User: My target is RL22 from Enterocytozoonidae, possibly just one domain of it, and my binder is a 112-residue nanobody.

Target: MTAEIRKFVVDFAEQKKDGIVASDDLISYLQAVMKVRNSKIFAAKELQFKDNTTSVEIECKENAVVKKNMKQYVRRFLRYKSLANYIKVMGDGSNKISLNYINPVEEDAEE

Starting nanobody: EVQLVESGGGLVQAGGSLRLSCVASGIRSFSDFSAWYRQPPGNERDWVATILNRRIFYADSVKGRFTVSRDNAKNTLYLQMNSLEPEDTATYYCWDRMRSIWGQGTLVTVSS

Computed backbone of the complex, before any changes:
């Protein structure tokens, strides 16, 4: 069975603009957490990170990390930064993962 | 109707200080998540500082010179700007992130 290369994009442009998420913090966190839990992936150079300032690209073999796992790592990062009450992690059906602000319950957003 | 109104801008010499105010009306208090931005003449709007609950974040360019505070009794957010430099010249905006509302801005001009 041949694993294809999978690429994830974690987009936090709004949070970068607001000064609460930085790409180097996210990369360092993911490397630390994923290295501890999946050291074989790092030893085989199966994970590569690209810093795009307002997003981070993660490349891996398809079976090493799936989208569900990547979303959980990003949620864990938000808890680590004490941001989980304000920011949710969204997927769009592709390999893109976005950080969106949580709307207050008492006020629905008007389109 | 929710509004944010900035005030306190003006002309000041380099090395001087100003305190900007942002008054929220139509709500009982600012959200947990508010920010100050600035737009230098002819440039894009830049982030200055964020208040997230009790945590305050500053852009590197203003760290140590600017201080954010809040007066809940007056429903007002403050930006104390010290050691002003000509590069701080901009229109300053406050922003309530959770409600997605901006103020109208207040102009700060720092002369050499």
């Amino acid at each position: 069975m041949t694993a294809e290369i999978r690429k994830f994009v974690v987009d936090f442009a709004e949070q970068k603009k607001d000064g609460i998420v930085a790409s180097d913090d996210l990369i360092s966190y993911l490397q630390a957490v994923m290295k501890v839990r999946n050291s074989k992936i790092f030893a085989a150079k199966e994970l590569q990170f690209k810093d795009n300032t307002t997003s981070v690209e993660i490349e891996c073999k398809e079976n090493a990390v799936v989208k569900k796992n990547m979303k959980q790592y990003v949620r864990r990062f938000l808890r680590y930064k004490s941001l989980a009450n304000y920011i949710k992690v969204m997927g769009d059906g592709s390999n893109k993962i976005s950080l969106n602000y949580i709307n207050p319950v008492e006020e629905d957003a008007e389109e | 109707e929710v509004q944010l109104v900035e005030s306190g801008g003006g002309l000041v010499q380099a090395g001087g200080s100003l305190r900007l105010s942002c008054v929220a009306s139509g709500i009982r208090s600012f959200s947990d998540f508010s920010a100050w931005y600035r737009q230098p003449p002819g440039n894009e709007r830049d982030w200055v500082a964020t208040i997230l609950n009790r945590r305050i974040f500053y852009a590197d360019s203003v760290k140590g010179r600017f201080t954010v505070s809040r007066d809940n009794a007056k429903n007002t957010l403050y930006l104390q700007m010290n050691s002003l430099e000509p590069e701080d010249t901009a229109t300053y905006y406050c922003w309530d992130r959770m409600r997605s509302i901006w103020g109208q801005g207040t102009l700060v001009t720092v002369s050499s």

What is the site like?

Model: It includes a charged helical patch at target E14, K17 and D18, greasy surfaces at I20, Y86 and Y101, and the nearby acidic tail. Binder R97 forms salt bridges with target E14 and D18, while binder F33, L52 and F57 cover the greasy residues. Numbering is sequential along each chain, with no antibody scheme. All structures and binding changes here are computed predictions, not observations.

User: The first round is M98→G, in the binder's CDR3 loop. What happens?

Model: Predicted affinity falls, so the starting design remains the current lead. Binder M98 only grazes target I102 and P104, yet with glycine no reliable binding arrangement emerges. Such faint contacts do not explain the loss.

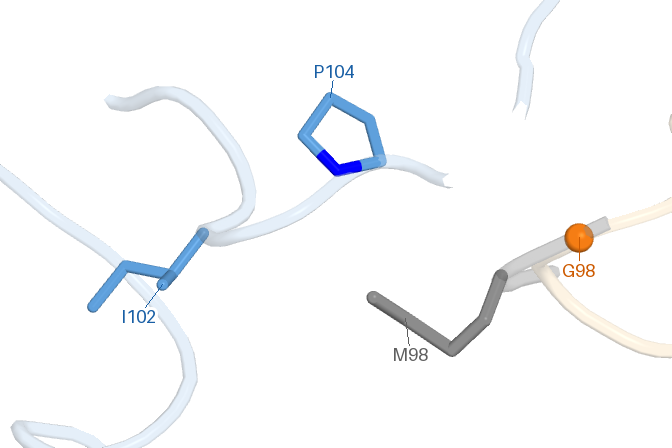
Binder M98→G beside target I102 and P104, with the old side chain gray, the new residue orange and target residues blue. The close-ups each come from a single predicted structure, whose polar contacts are dashed; the text follows the consensus of the predictions, so the two can differ.

User: What about D32→V/R55→L/M98→G, one mutation in each CDR?

Model: Predicted affinity rises, and this becomes the current lead. The binder shifts, and its residue 32 leaves target Y86 to lie against V105 and E107, making a backbone hydrogen bond with E107. Binder residue 55 trades a hydrogen bond to target K81's backbone for contact with S82, while binder G98 skims the tail. Replacing two charges with hydrophobic groups may suit these surfaces, but no single mutation can be credited.

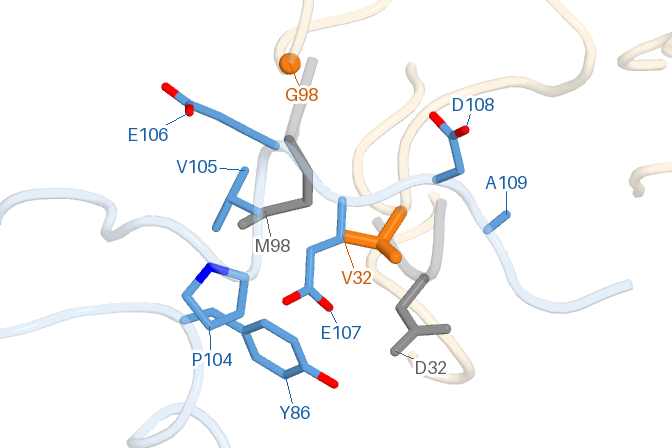
Binder D32→V/M98→G with target Y86 and P104 through A109.

User: And F30→Y/S31→K/G98→P?

Model: Predicted affinity holds about level, so the current lead stays. Binder F30's backbone bond to target A109 disappears, as do the light tail contacts of positions 31 and 98. None of the new residues touches the target steadily, and binder V32 loses target V105 and its bond to E107. Those tail contacts may contribute little at this stage.

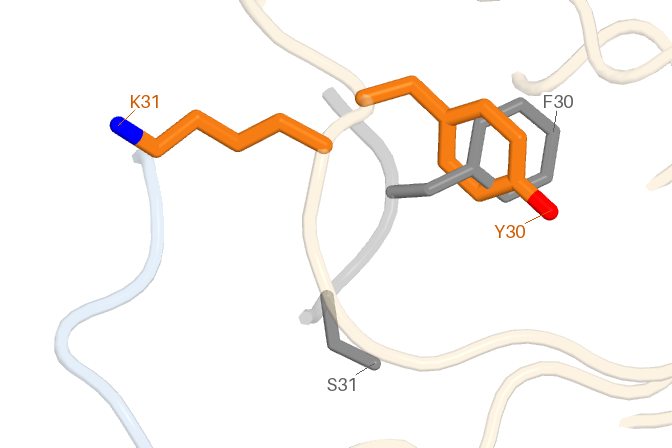
Binder F30→Y/S31→K, with the old binder laid onto the new pose.

User: What does S31→V do alone, in CDR1?

Model: It leaves predicted affinity essentially unchanged and is not kept. Binder S31 brushes target V105 through A109, whereas valine finds no lasting partner. The binder moves, and its R97 loses the salt bridge to target E14, among other losses. The contacts do not explain why this costs so little.

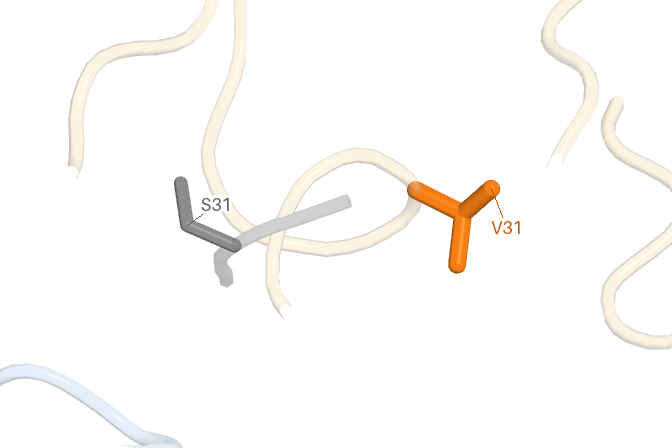
Binder S31→V, with the old binder superimposed on the new pose.

User: How does F33→L fare, in the same loop?

Model: It raises predicted affinity and is carried forward. Binder F33 touches target D18, I20, Y101 and V105, while leucine keeps only Y101. The binder resettles, with its V32 leaving the tail for target Y86. Since contacts are lost, the gain may reflect a more comfortable fit for the smaller, nonaromatic side chain.

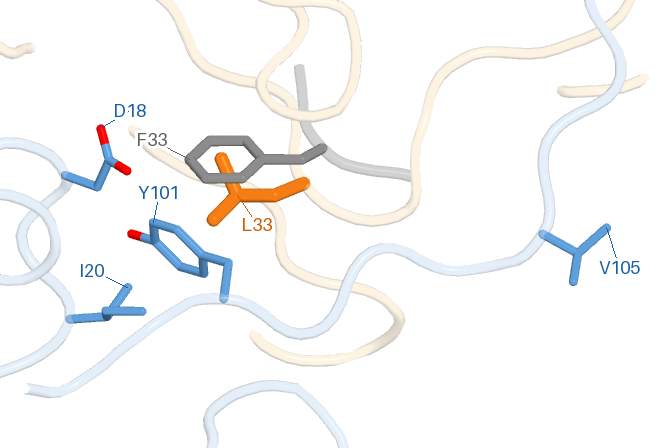
Binder F33→L among target D18, I20, Y101 and V105.

User: What comes of R28→H/T50→R?

Model: Predicted affinity falls sharply, and both are discarded. Binder R28 hardly reaches target E107, but T50, in CDR2, hydrogen-bonds to target D18's backbone and rests against I20. The variant cannot be placed with confidence. A long arginine probably fits poorly where a short hydroxyl-bearing side chain meets the backbone, although this round does not separate the mutations.

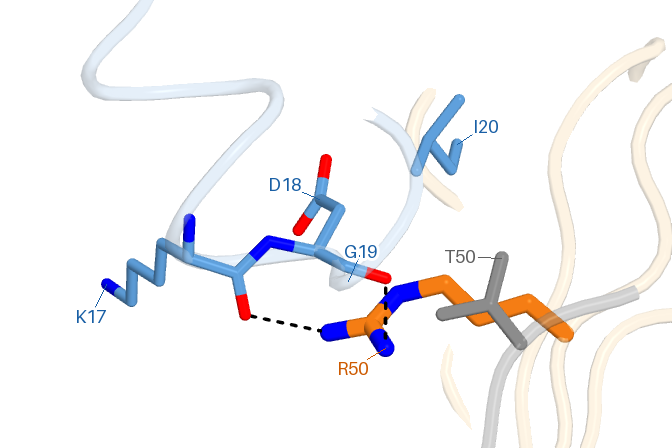
Binder T50→R beside target K17, D18, G19 and I20.

User: And L52→I/F57→L, both in CDR2?

Model: There is a large fall in predicted affinity, so the current lead stands. Binder L52 lies against target Y86, and binder F57 against target I20, but the variant has no dependable pose. Both replacements are still hydrophobic, which suggests that shape matters: isoleucine branches closer to the backbone, and leucine lacks phenylalanine's flat face. Either could be responsible.

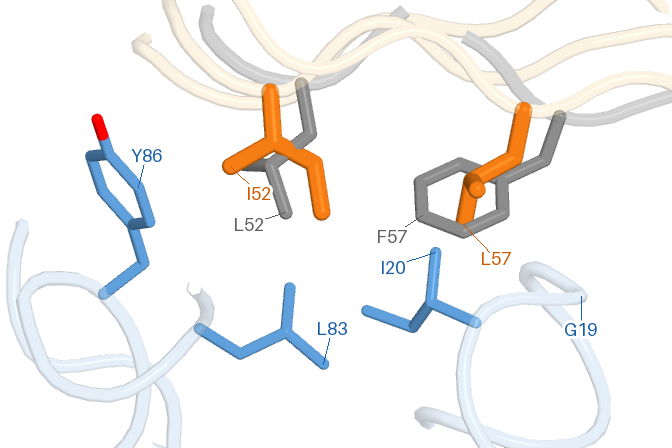
Binder L52→I/F57→L with target G19, I20, L83 and Y86.

User: What about L52→F/G98→R?

Model: Predicted affinity falls, and the pair is dropped. Binder F52 extends beyond target Y86 to I20, L83, Y101 and V105. Binder R98 hydrogen-bonds to the backbone of target E106, which glycine only grazes, and forms a salt bridge with D108. These added contacts do not account for the result, though the accompanying shift might make the overall fit poorer.

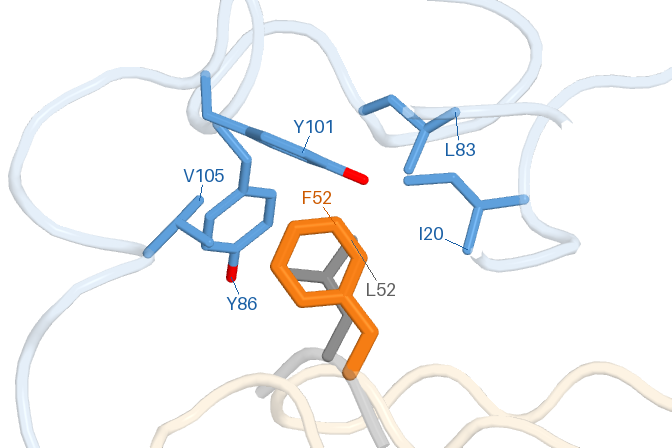
Binder L52→F among target I20, L83, Y86, Y101 and V105.

User: How does S29→R/F30→M do, in CDR1?

Model: Predicted affinity rises, making this the current lead. Neither old residue has a steady partner in the preceding lead. Now binder R29 lies against target D108, and both new residues hydrogen-bond to target A109's backbone. The pose adjusts, and binder L33 gains target I20. A positive charge plausibly suits the acidic tail, but arginine's share is not isolated.

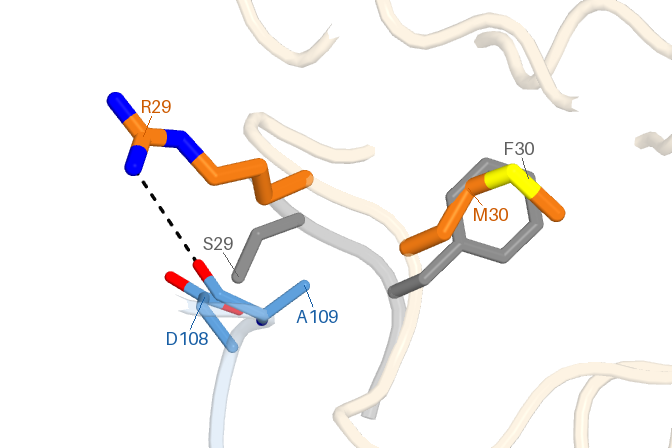
Binder S29→R/F30→M near target D108 and A109.

User: And S34→L/S100→N, in CDR1 and CDR3?

Model: The pair lifts predicted affinity and joins the current lead. Neither position contacts the target steadily, before or after. However, binder V32 gains a backbone bond with target P104 and contacts with P104 and E106. Meanwhile binder L33 loses target I20, and framework Y37 of the binder loses its bonds to target K17 and D18. The effect looks indirect, perhaps through how the loops sit.

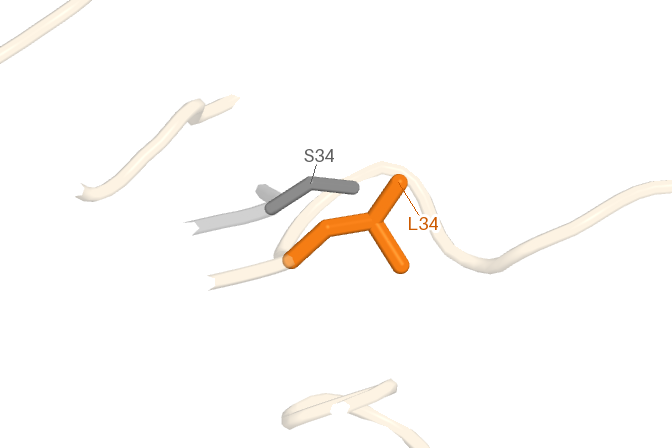
Binder S34→L, with no target residue close enough to draw.

User: What happens with V32→A/L33→Y/T50→R?

Model: Predicted affinity falls steeply, and none is kept. In the current lead, binder V32 and L33 hold the backbone around target P104, and binder T50 bonds to target D18. No convincing pose survives. Alanine offers less surface, while tyrosine and arginine add bulk, so any could contribute. Both variants with T50→R fare badly, which is suggestive without isolating it.

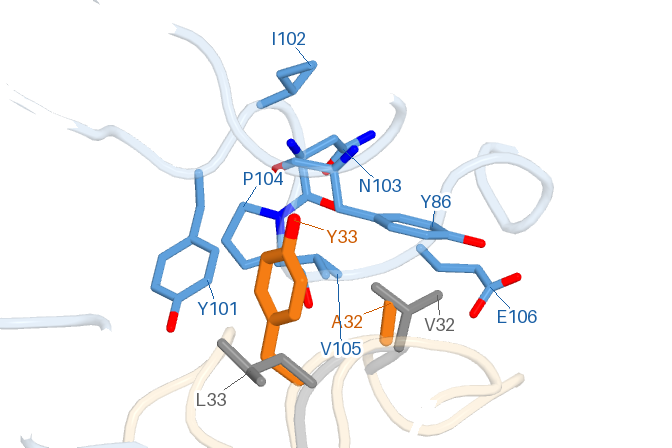
Binder V32→A/L33→Y laid onto the earlier pose, near target Y86 and Y101 through E106.

User: And L33→H by itself?

Model: Predicted affinity ends up far lower, so leucine stays. Histidine still touches target Y101 but loses the packing and backbone bond with P104. As the binder shifts, its V32 also loses its backbone bonds to target P104 and V105, and new framework bonds to target K17 and D18 do not compensate. A polar ring seems unable to seat this loop as leucine does.

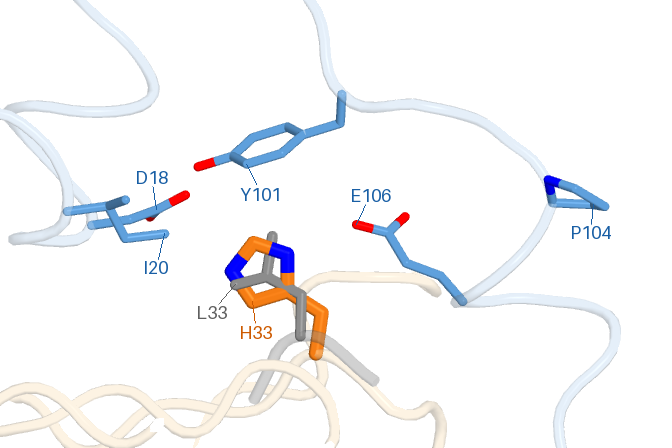
Binder L33→H with target D18, I20, Y101, P104 and E106.

User: What does V32→L/N53→D do?

Model: Predicted affinity barely moves, and the current lead is retained. Binder L32 keeps the backbone bond to target P104 and contact with E106, but lets go of V105. In CDR2, binder D53 touches and hydrogen-bonds to target Y86 just as asparagine does, probably because the two are similar in shape and both accept hydrogen bonds.

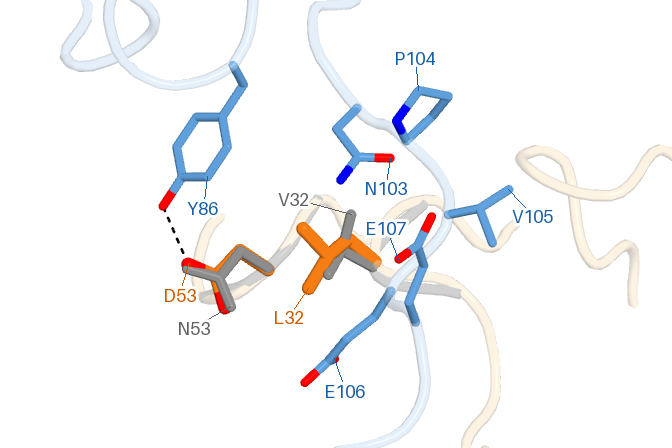
Binder V32→L/N53→D beside target Y86 and N103 through E107.

User: How about R28→P, in CDR1?

Model: It makes no appreciable difference to predicted affinity and is not adopted. Neither residue has a steady target contact, consistent with a position outside the working interface. That tolerance also points toward T50→R as the likelier problem in R28→H/T50→R.

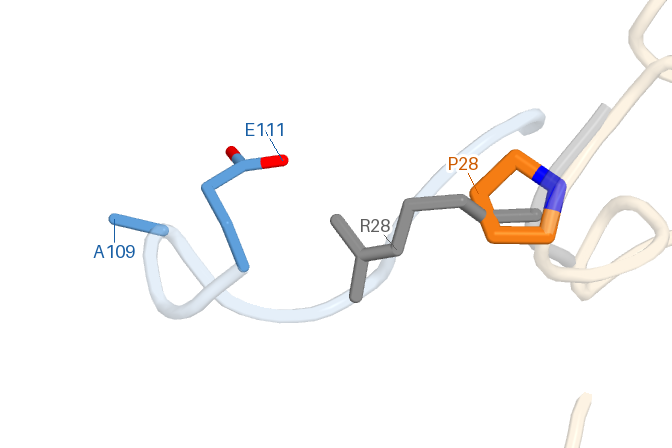
Binder R28→P with target A109 and E111.

User: And T50→D/L55→V, in CDR2?

Model: A steep fall in predicted affinity rules this pair out. Binder T50 sits against target D18 and I20, and binder L55 against target Y86, whereas the variant has no trustworthy placement. Aspartate may be repelled by target D18, and valine may be too short to reach Y86. Their effects cannot be separated here.

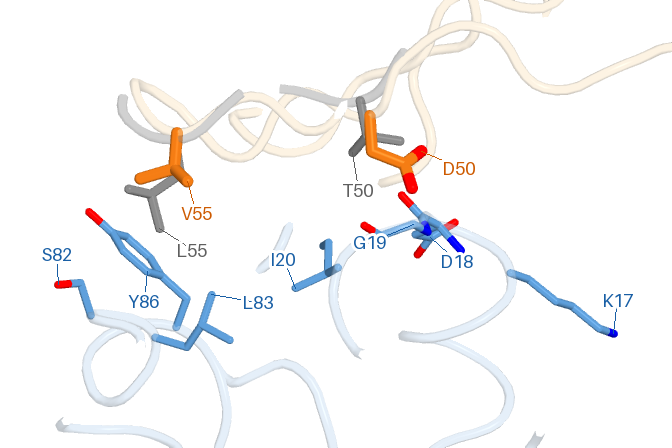
Binder T50→D/L55→V laid onto the earlier pose, with target K17 through I20, S82, L83 and Y86.

User: What comes of L33→I/R99→L?

Model: Predicted affinity falls a long way, leaving the current lead in place. Binder I33 keeps target Y101 but loses P104, and binder L99, in CDR3, lacks arginine's contact with target V105. The binder shifts, and its V32 loses its backbone bonds to the tail. The resemblance to L33→H suggests that leucine's shape matters, though R99→L may contribute.

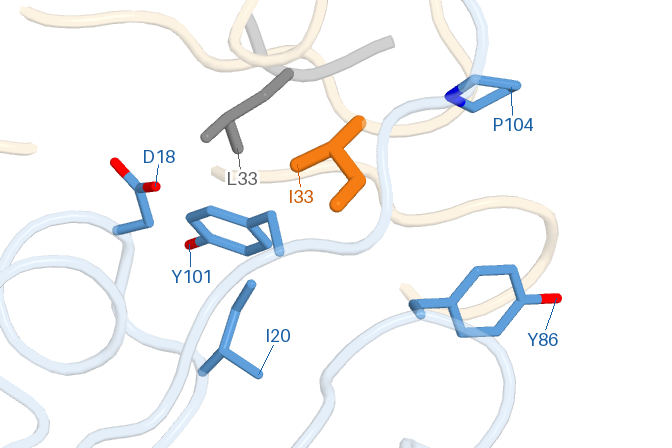
Binder L33→I among target D18, I20, Y86, Y101 and P104.

User: Which design is best overall?

Model: The one carrying S29→R/F30→M/D32→V/F33→L/S34→L/R55→L/M98→G/S100→N. Its predicted affinity is far above the starting design's, and its interface is modelled with confidence.

Final nanobody: EVQLVESGGGLVQAGGSLRLSCVASGIRRMSVLLAWYRQPPGNERDWVATILNRLIFYADSVKGRFTVSRDNAKNTLYLQMNSLEPEDTATYYCWDRGRNIWGQGTLVTVSS

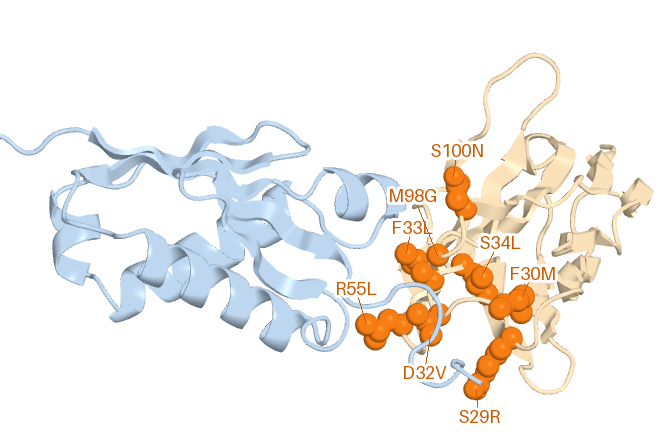
The whole final complex, with the target pale blue, the binder pale orange and side chains that differ from the start as orange spheres.

User: So what does this target want from a binder?

Model: At the helical patch, the predictions favor a positive binder R97 pairing with target E14 and D18, though that arginine is never varied, and a small, neutral T50 bonding to target D18's backbone. Over target G19, I20 and Y86, they favor hydrophobic cover from binder W47, L52, L55 and F57, with a hydrogen-bonding side chain at binder position 53.

Along the tail, they favor an aliphatic residue at binder position 32 and leucine at 33, pairing backbone to backbone around target P104 and V105, with binder R29 and R99 alongside.

They argue against histidine or phenylalanine at binder position 33. On the weaker evidence of combined mutations, they also disfavor tyrosine or isoleucine there, either charge at 50, and reshaping 52 and 57. Side chains that fit appear to matter more than added contacts.